Q: The target is the DUF192 domain-containing protein from Entomospira.

Target sequence: MLKRSMILFILLSVPMFANQPLKKIELSISSHVFLVEVADTPESRAQGLMFRKDLAANAGMLFVFPDQDYRYFYMKNTFIPLSIAYIDIQGTILEIHDMEPFNQRTVASMHDNIAFALELNRGSFQKLGIKPGMKIQNLPNPSQY

Starting minibinder sequence: AGERPLEDVPGYASIEKSKKSKDKEVLKKAREKLKKIREKQDPPIKDLLSIIIEKIEEKIAKL

Modelled complex:
Amino acid sequence: MLKRSMILFILLSVPMFANQPLKKIELSISSHVFLVEVADTPESRAQGLMFRKDLAANAGMLFVFPDQDYRYFYMKNTFIPLSIAYIDIQGTILEIHDMEPFNQRTVASMHDNIAFALELNRGSFQKLGIKPGMKIQNLPNPSQY
Amino acid sequence: AGERPLEDVPGYASIEKSKKSKDKEVLKKAREKLKKIREKQDPPIKDLLSIIIEKIEEKIAKL
């Protein structure tokens, strides 16, 4: 009885899922296209871009949340200078924040309706003219996760 | 960056209570409990609790 339950538990939590690359999707904002990894589990969201040494200019990470709430991010174990966009369920960017490597101070959202977060290399939003109020295209549907 | 896991934060039960409540007195009680817990913490947890307390205060002001 315990062996059957442990086998099923092991299959559901196989470490290979934790080691597998995150899926990637294309997002667009105005005329700009990004290839982003998707963090849609508690474990992948907690790790984020930690331990990464670099991030290509058109690359990033999309965080997908199961609800709408305040969000709390930090740069623990993070080498790459990043900016984060906090995004509502409609795909509208509400806030953009710059973040410093290794800084463990929390970068919290000011809005309580954040459904996604997007991390890019620090300065990318500004360089491309991407500002709060702009809408991200091709976001996944949170209810499908 | 990564999302900071709130379940590892001292006072998590009070944080969850404050997220679910529209009762001003429940929120005030959670705020005071978190303030006491914060006194015992070092950064970065102390700073995080300060942020959470501020969000509770904002919610109280809207009720």

A: The structures and binding outcomes here are all computed predictions, with no assay behind them.

Q: The first candidate is Arg4Met + Leu48Phe. In the binder's opening loop, Arg4 lies against the target's Tyr72 and Tyr74 and hydrogen-bonds to Gln104 and Thr106. Leu48, in its third helix, touches Tyr72 and Thr106. What happens?

A: This is a better predicted binder than the start, and both mutations carry forward. Met4 gives up the bonds to Gln104 and Thr106 but keeps both tyrosines and a backbone hydrogen bond to Tyr72, which Phe48 also touches. Nonpolar side chains may suit this aromatic patch, though neither mutation can take the credit alone.

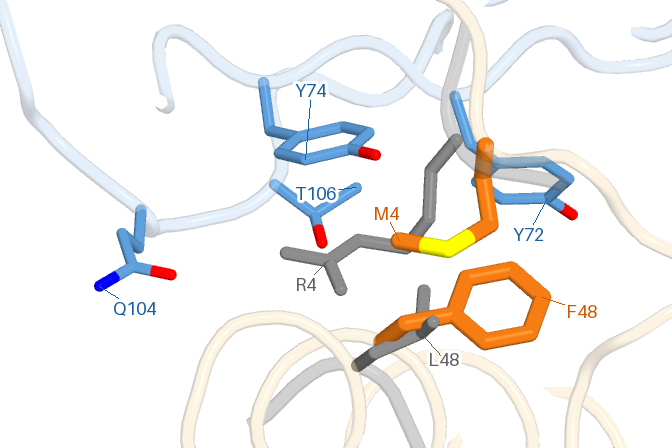
Arg4Met + Leu48Phe near the target's Tyr72, Tyr74, Gln104 and Thr106, with old side chains gray, new ones orange and target residues blue. Each close-up shows one of several predicted models, with close polar atoms joined by dashes; a bond that most other predictions lack is treated as absent in the text.

Q: What does Met4Glu do to that methionine's place against the tyrosines?

A: The candidate scores far below the best design so far, and the model finds no reliable placement for it. A carboxylate is probably costly to shield from water beside those rings.

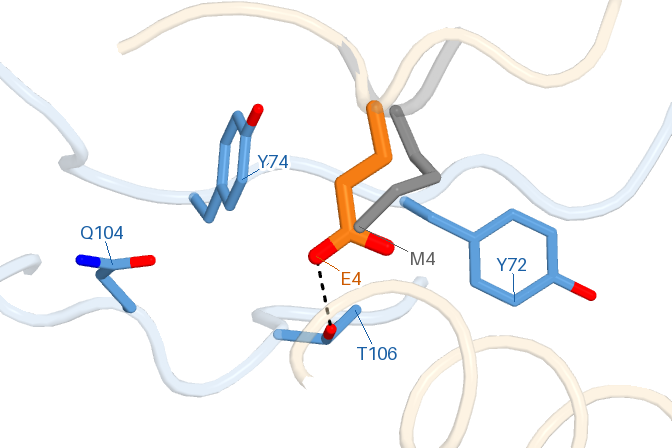
Met4Glu beside the target's Tyr72 and Tyr74.

Q: The binder's Ala1 nestles against the target's Phe73, Met75 and Met99, its backbone bonding to Leu49 and Glu119. Binder Glu3 touches Phe65 and Phe73 and forms a salt bridge with Arg45. How does Ala1Gln + Glu3Asp fare?

A: It is far less likely to bind, by the model, and its position is uncertain. Glutamine may crowd the pocket, or the shorter aspartate may reach Arg45 poorly; this pair cannot separate the two.

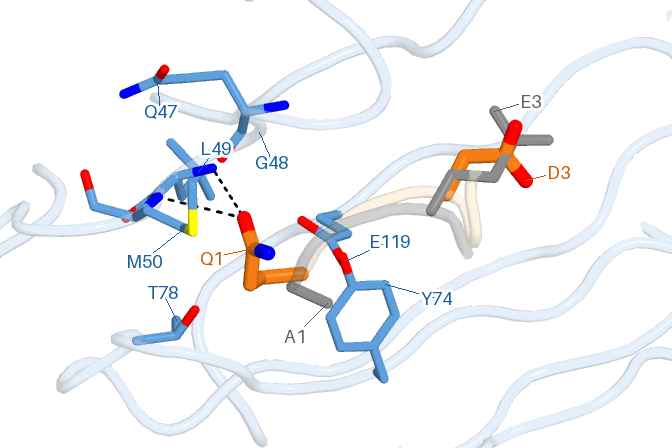
Ala1Gln + Glu3Asp with the target's Leu49, Tyr74 and Glu119.

Q: And Pro44Met? This proline in the binder's third helix touches the target's Tyr74 and Gln104.

A: It scores about level with the best design so far and is not kept. Methionine meets the same residues, so it seems to offer little new.

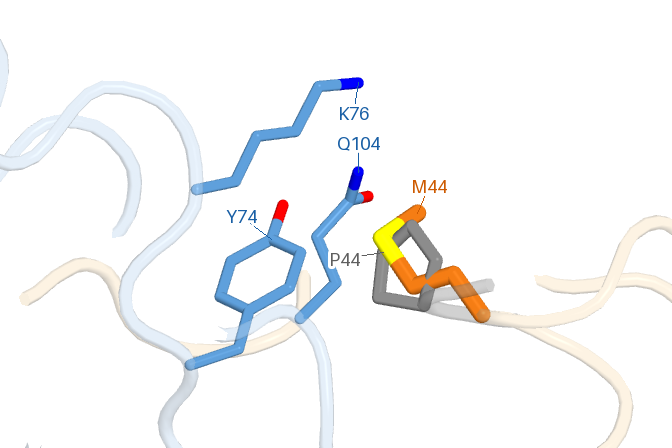
Pro44Met near the target's Tyr74 and Gln104.

Q: The binder's Gly2 makes a backbone hydrogen bond with the target's Tyr74, next door to Glu3 and its salt bridge. What about Gly2Leu + Glu3Arg?

A: That is a much poorer predicted binder, with no dependable pose. Leucine adds bulk where there was no side chain, and arginine brings a positive charge toward the target's Arg45. Either could be responsible.

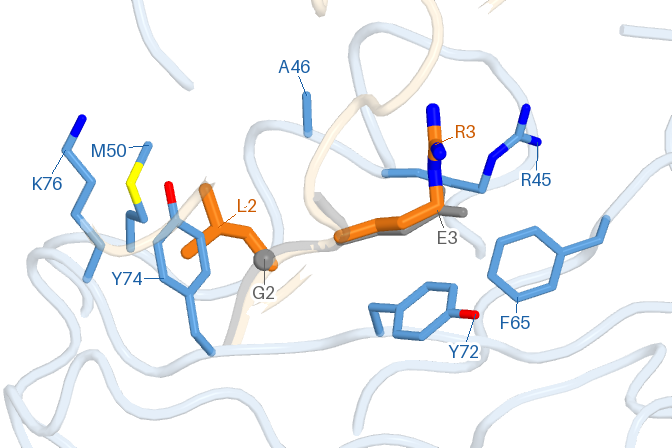
Gly2Leu + Glu3Arg near the target's Arg45, Phe65 and Tyr74.

Q: Phe48Met replaces the binder's ring against the target's Tyr72. How does it compare?

A: It scores far below the best design so far. Met48 still reaches Tyr72, but the binder's Met4 loses its side-chain contact there and Glu3 loses its salt bridge. The rigid ring may help hold the opening loop in place.

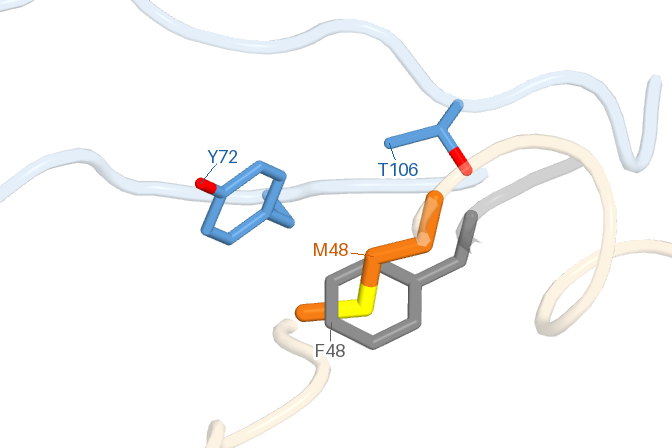
Phe48Met beside the target's Tyr72 and Thr106.

Q: Glu3Ala + Met4Val alters the binder's partners for both Arg45 and the tyrosines. What is the result?

A: Binding is less likely, by the model. The backbone hydrogen bonds and nonpolar contacts survive, but the salt bridge goes. That loss is a plausible cause, although the shorter, branched valine may contribute.

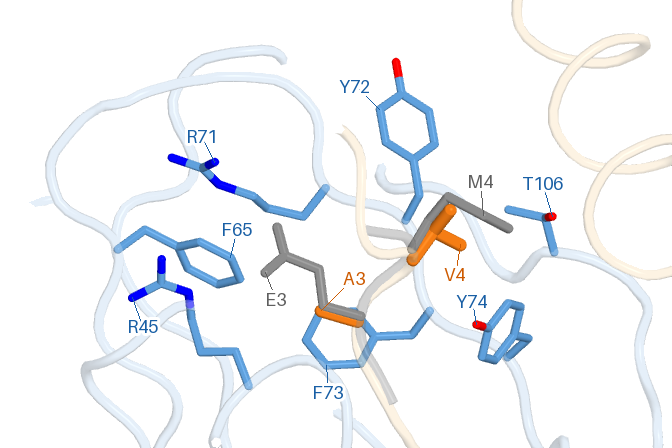
Glu3Ala + Met4Val with the target's Arg45, Phe65, Tyr72 and Tyr74.

Q: What about Ala1Lys, where the binder's tip meets the target's Phe73, Met75 and Met99?

A: The candidate is a far poorer predicted binder and cannot be placed with confidence. Even with the target's acidic Glu119 nearby, the pocket seems too tight or too nonpolar for lysine.

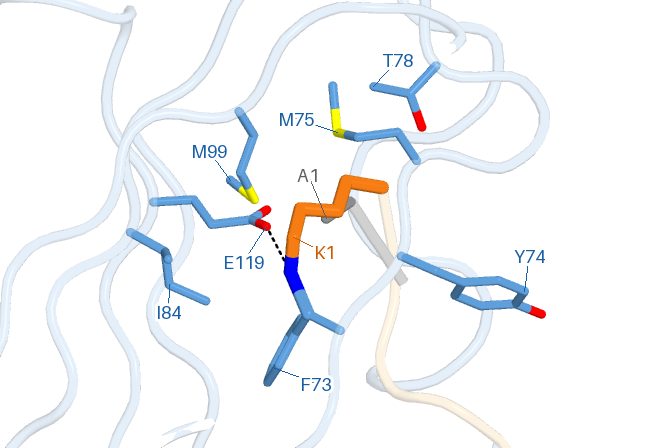
Ala1Lys among the target's Phe73, Met75, Met99 and Glu119.

Q: How does Phe48Ala do, changing the binder residue that rests against Tyr72?

A: It scores below the best design so far. Ala48 only grazes the target's Tyr72 and Thr106, and the binder's Met4 slips off Tyr74. This again suggests the ring is useful, though the contacts do not fully explain why alanine costs less than methionine.

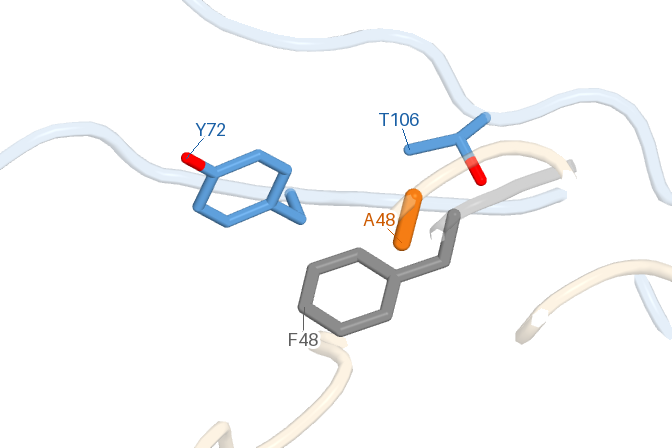
Phe48Ala near the target's Tyr72 and Thr106.

Q: Ile51, in the binder's third helix, leans on the target's Thr106. What comes of Ile51Gln?

A: The model makes it much less likely to bind. Gln51 keeps the contact and even adds a hydrogen bond to Thr106's backbone. Perhaps that bond does not repay taking a polar amide out of water, but the contacts alone do not account for so large a drop.

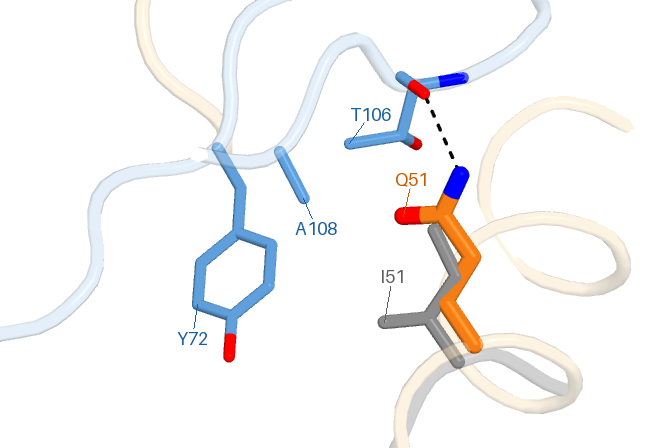
Ile51Gln with the target's Tyr72, Thr106 and Ala108.

Q: And Gly2Phe, where the binder's backbone bonds to the target's Tyr74?

A: It falls far below the best design so far in score, with no trustworthy pose. A ring may not fit here, or the loop may need a backbone shape that glycine adopts most easily.

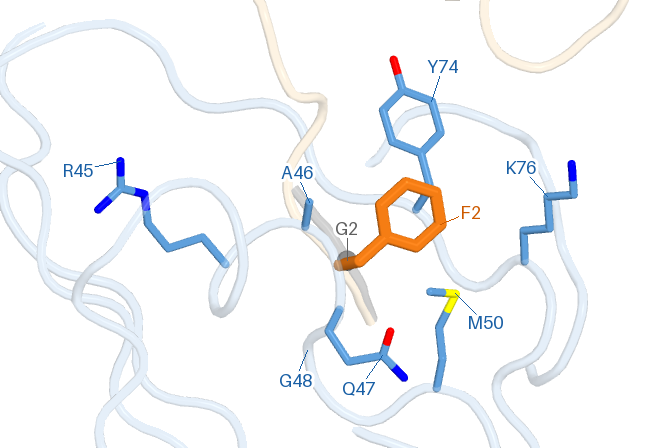
Gly2Phe near the target's Ala46, Met50 and Tyr74.

Q: The binder's Ile45, in the third helix, has no lasting contact with the target. What does Ile45Met do?

A: It gives a better predicted binder and carries forward. Met45 reaches the target's Thr106, as does the binder's Met4, while binder Pro5 and Leu6 settle against Tyr74 and Tyr72. Binder Pro44 leaves Tyr74 and Gln104. The longer, flexible side chain seems to allow a snugger seating.

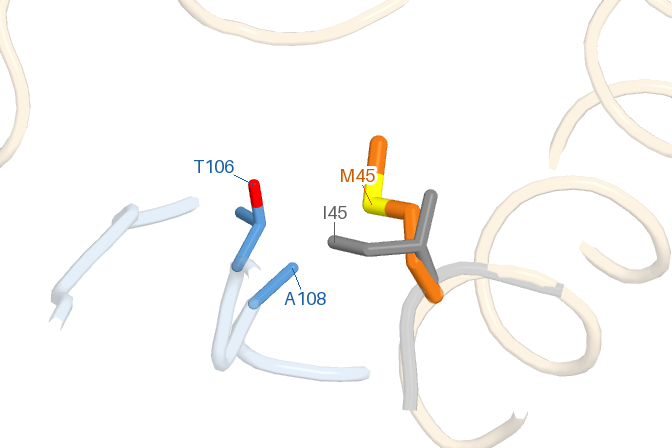
Ile45Met near the target's Thr106 and Ala108, with the old binder laid onto the new pose.

Q: The binder's Met4 now touches Thr106 as well as both tyrosines. How does Met4Glu fare in this setting?

A: Again it is far less likely to bind, by the model. Glu4 stays against the tyrosines and hydrogen-bonds to Thr106, but the binder's Val9 and Tyr12 lose Tyr72. One hydrogen bond probably cannot offset sheltering a negative charge.

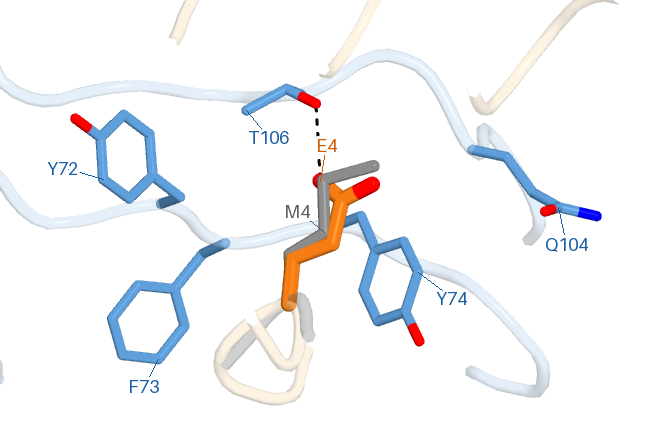
Met4Glu with the target's Tyr72, Tyr74 and Thr106.

Q: What about Gly2Tyr, at the binder glycine whose contact is the backbone bond to Tyr74?

A: It scores far below the best design so far. The new tyrosine keeps that bond and touches the target's Ala46, Gln47, Met50, Tyr74 and Lys76, while the binder's Pro5 loses Tyr74. The added contacts may come at the price of a strained loop, consistent with the leucine and phenylalanine candidates.

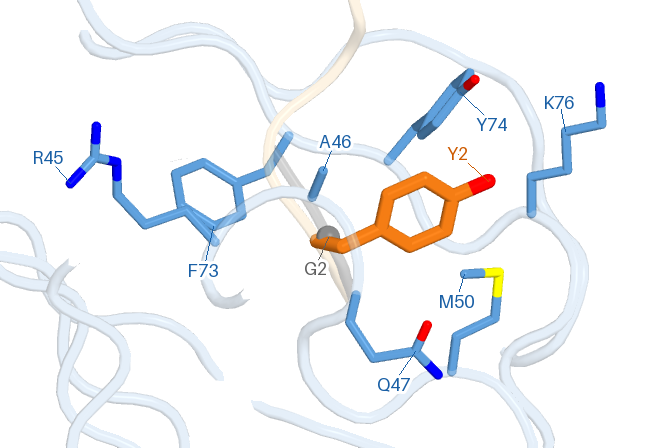
Gly2Tyr among the target's Ala46, Gln47, Met50, Tyr74 and Lys76.

Q: Lys19, in the binder's first helix, forms a salt bridge with the target's Asp69. How does Lys19Arg compare?

A: It is a poorer predicted binder. The bridge remains, but the binder's Val9 and Tyr12 come away from Tyr72, and Met4 from Thr106. Arginine's broader tip may shift how the binder sits.

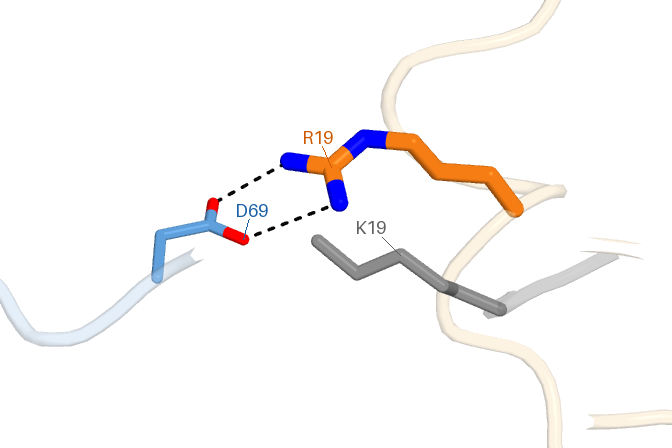
Lys19Arg beside the target's Asp69.

Q: With Met45 in place, the binder's Pro44 only brushes the target's Thr106, Val107 and Met110. What does Pro44Met do here?

A: It scores above the best design so far and is kept. Met44 lies against the target's His97 and Val107, although the binder's Asp42 loses a salt bridge with Arg105. The mutation was neutral earlier, so the seating that came with Met45 probably puts this surface within reach.

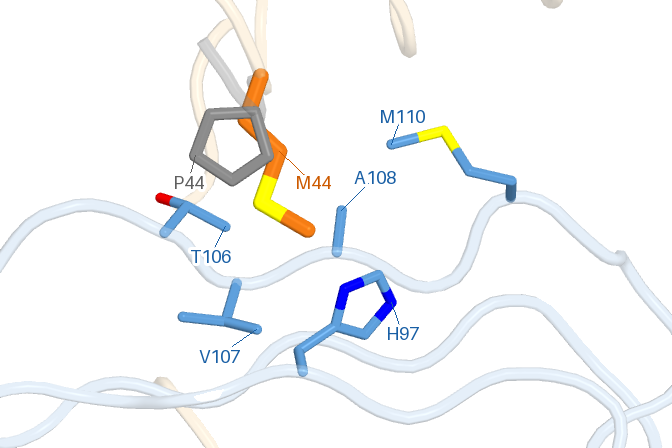
Pro44Met with the target's His97, Thr106, Val107 and Met110.

Q: Which design is best overall?

A: The one carrying Arg4Met + Pro44Met + Ile45Met + Leu48Phe. It is a far better predicted binder than the start, with a confidently modelled interface.

Final sequence: AGEMPLEDVPGYASIEKSKKSKDKEVLKKAREKLKKIREKQDPMMKDFLSIIIEKIEEKIAKL

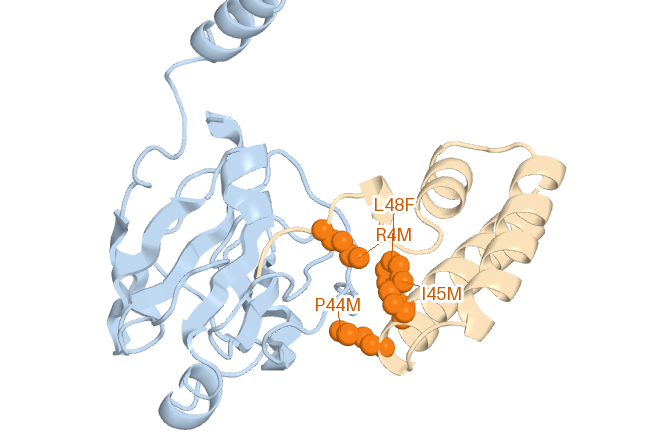
The whole final complex, with the target pale blue, the binder pale orange and side chains that differ from the start as orange spheres.

Q: What does this target want from a binder?

A: The predictions favor an opening loop whose backbone hydrogen-bonds to the target's Leu49, Tyr74, Arg45 and Tyr72. Along it they favor a small Ala1, glycine at position 2, Glu3 paired with Arg45, and a nonpolar Met4 against the tyrosines, though position 3 is never changed alone.

On the binder's third helix, they favor nonpolar side chains: an aromatic Phe48 against the target's Tyr70, Tyr72, Ala108 and Met110, Met45 on Thr106, Met44 on His97 and Val107, and Ile51 on Met110. Salt bridges from binder Lys19 to Asp69 and from Lys55 to Asp112 complete the modelled interface.

They disfavor bulk at binder positions 1 and 2, a negative charge at 4, losing the ring at 48, glutamine at 51 and arginine at 19. An extra hydrogen bond or contact is no guarantee of better predicted binding.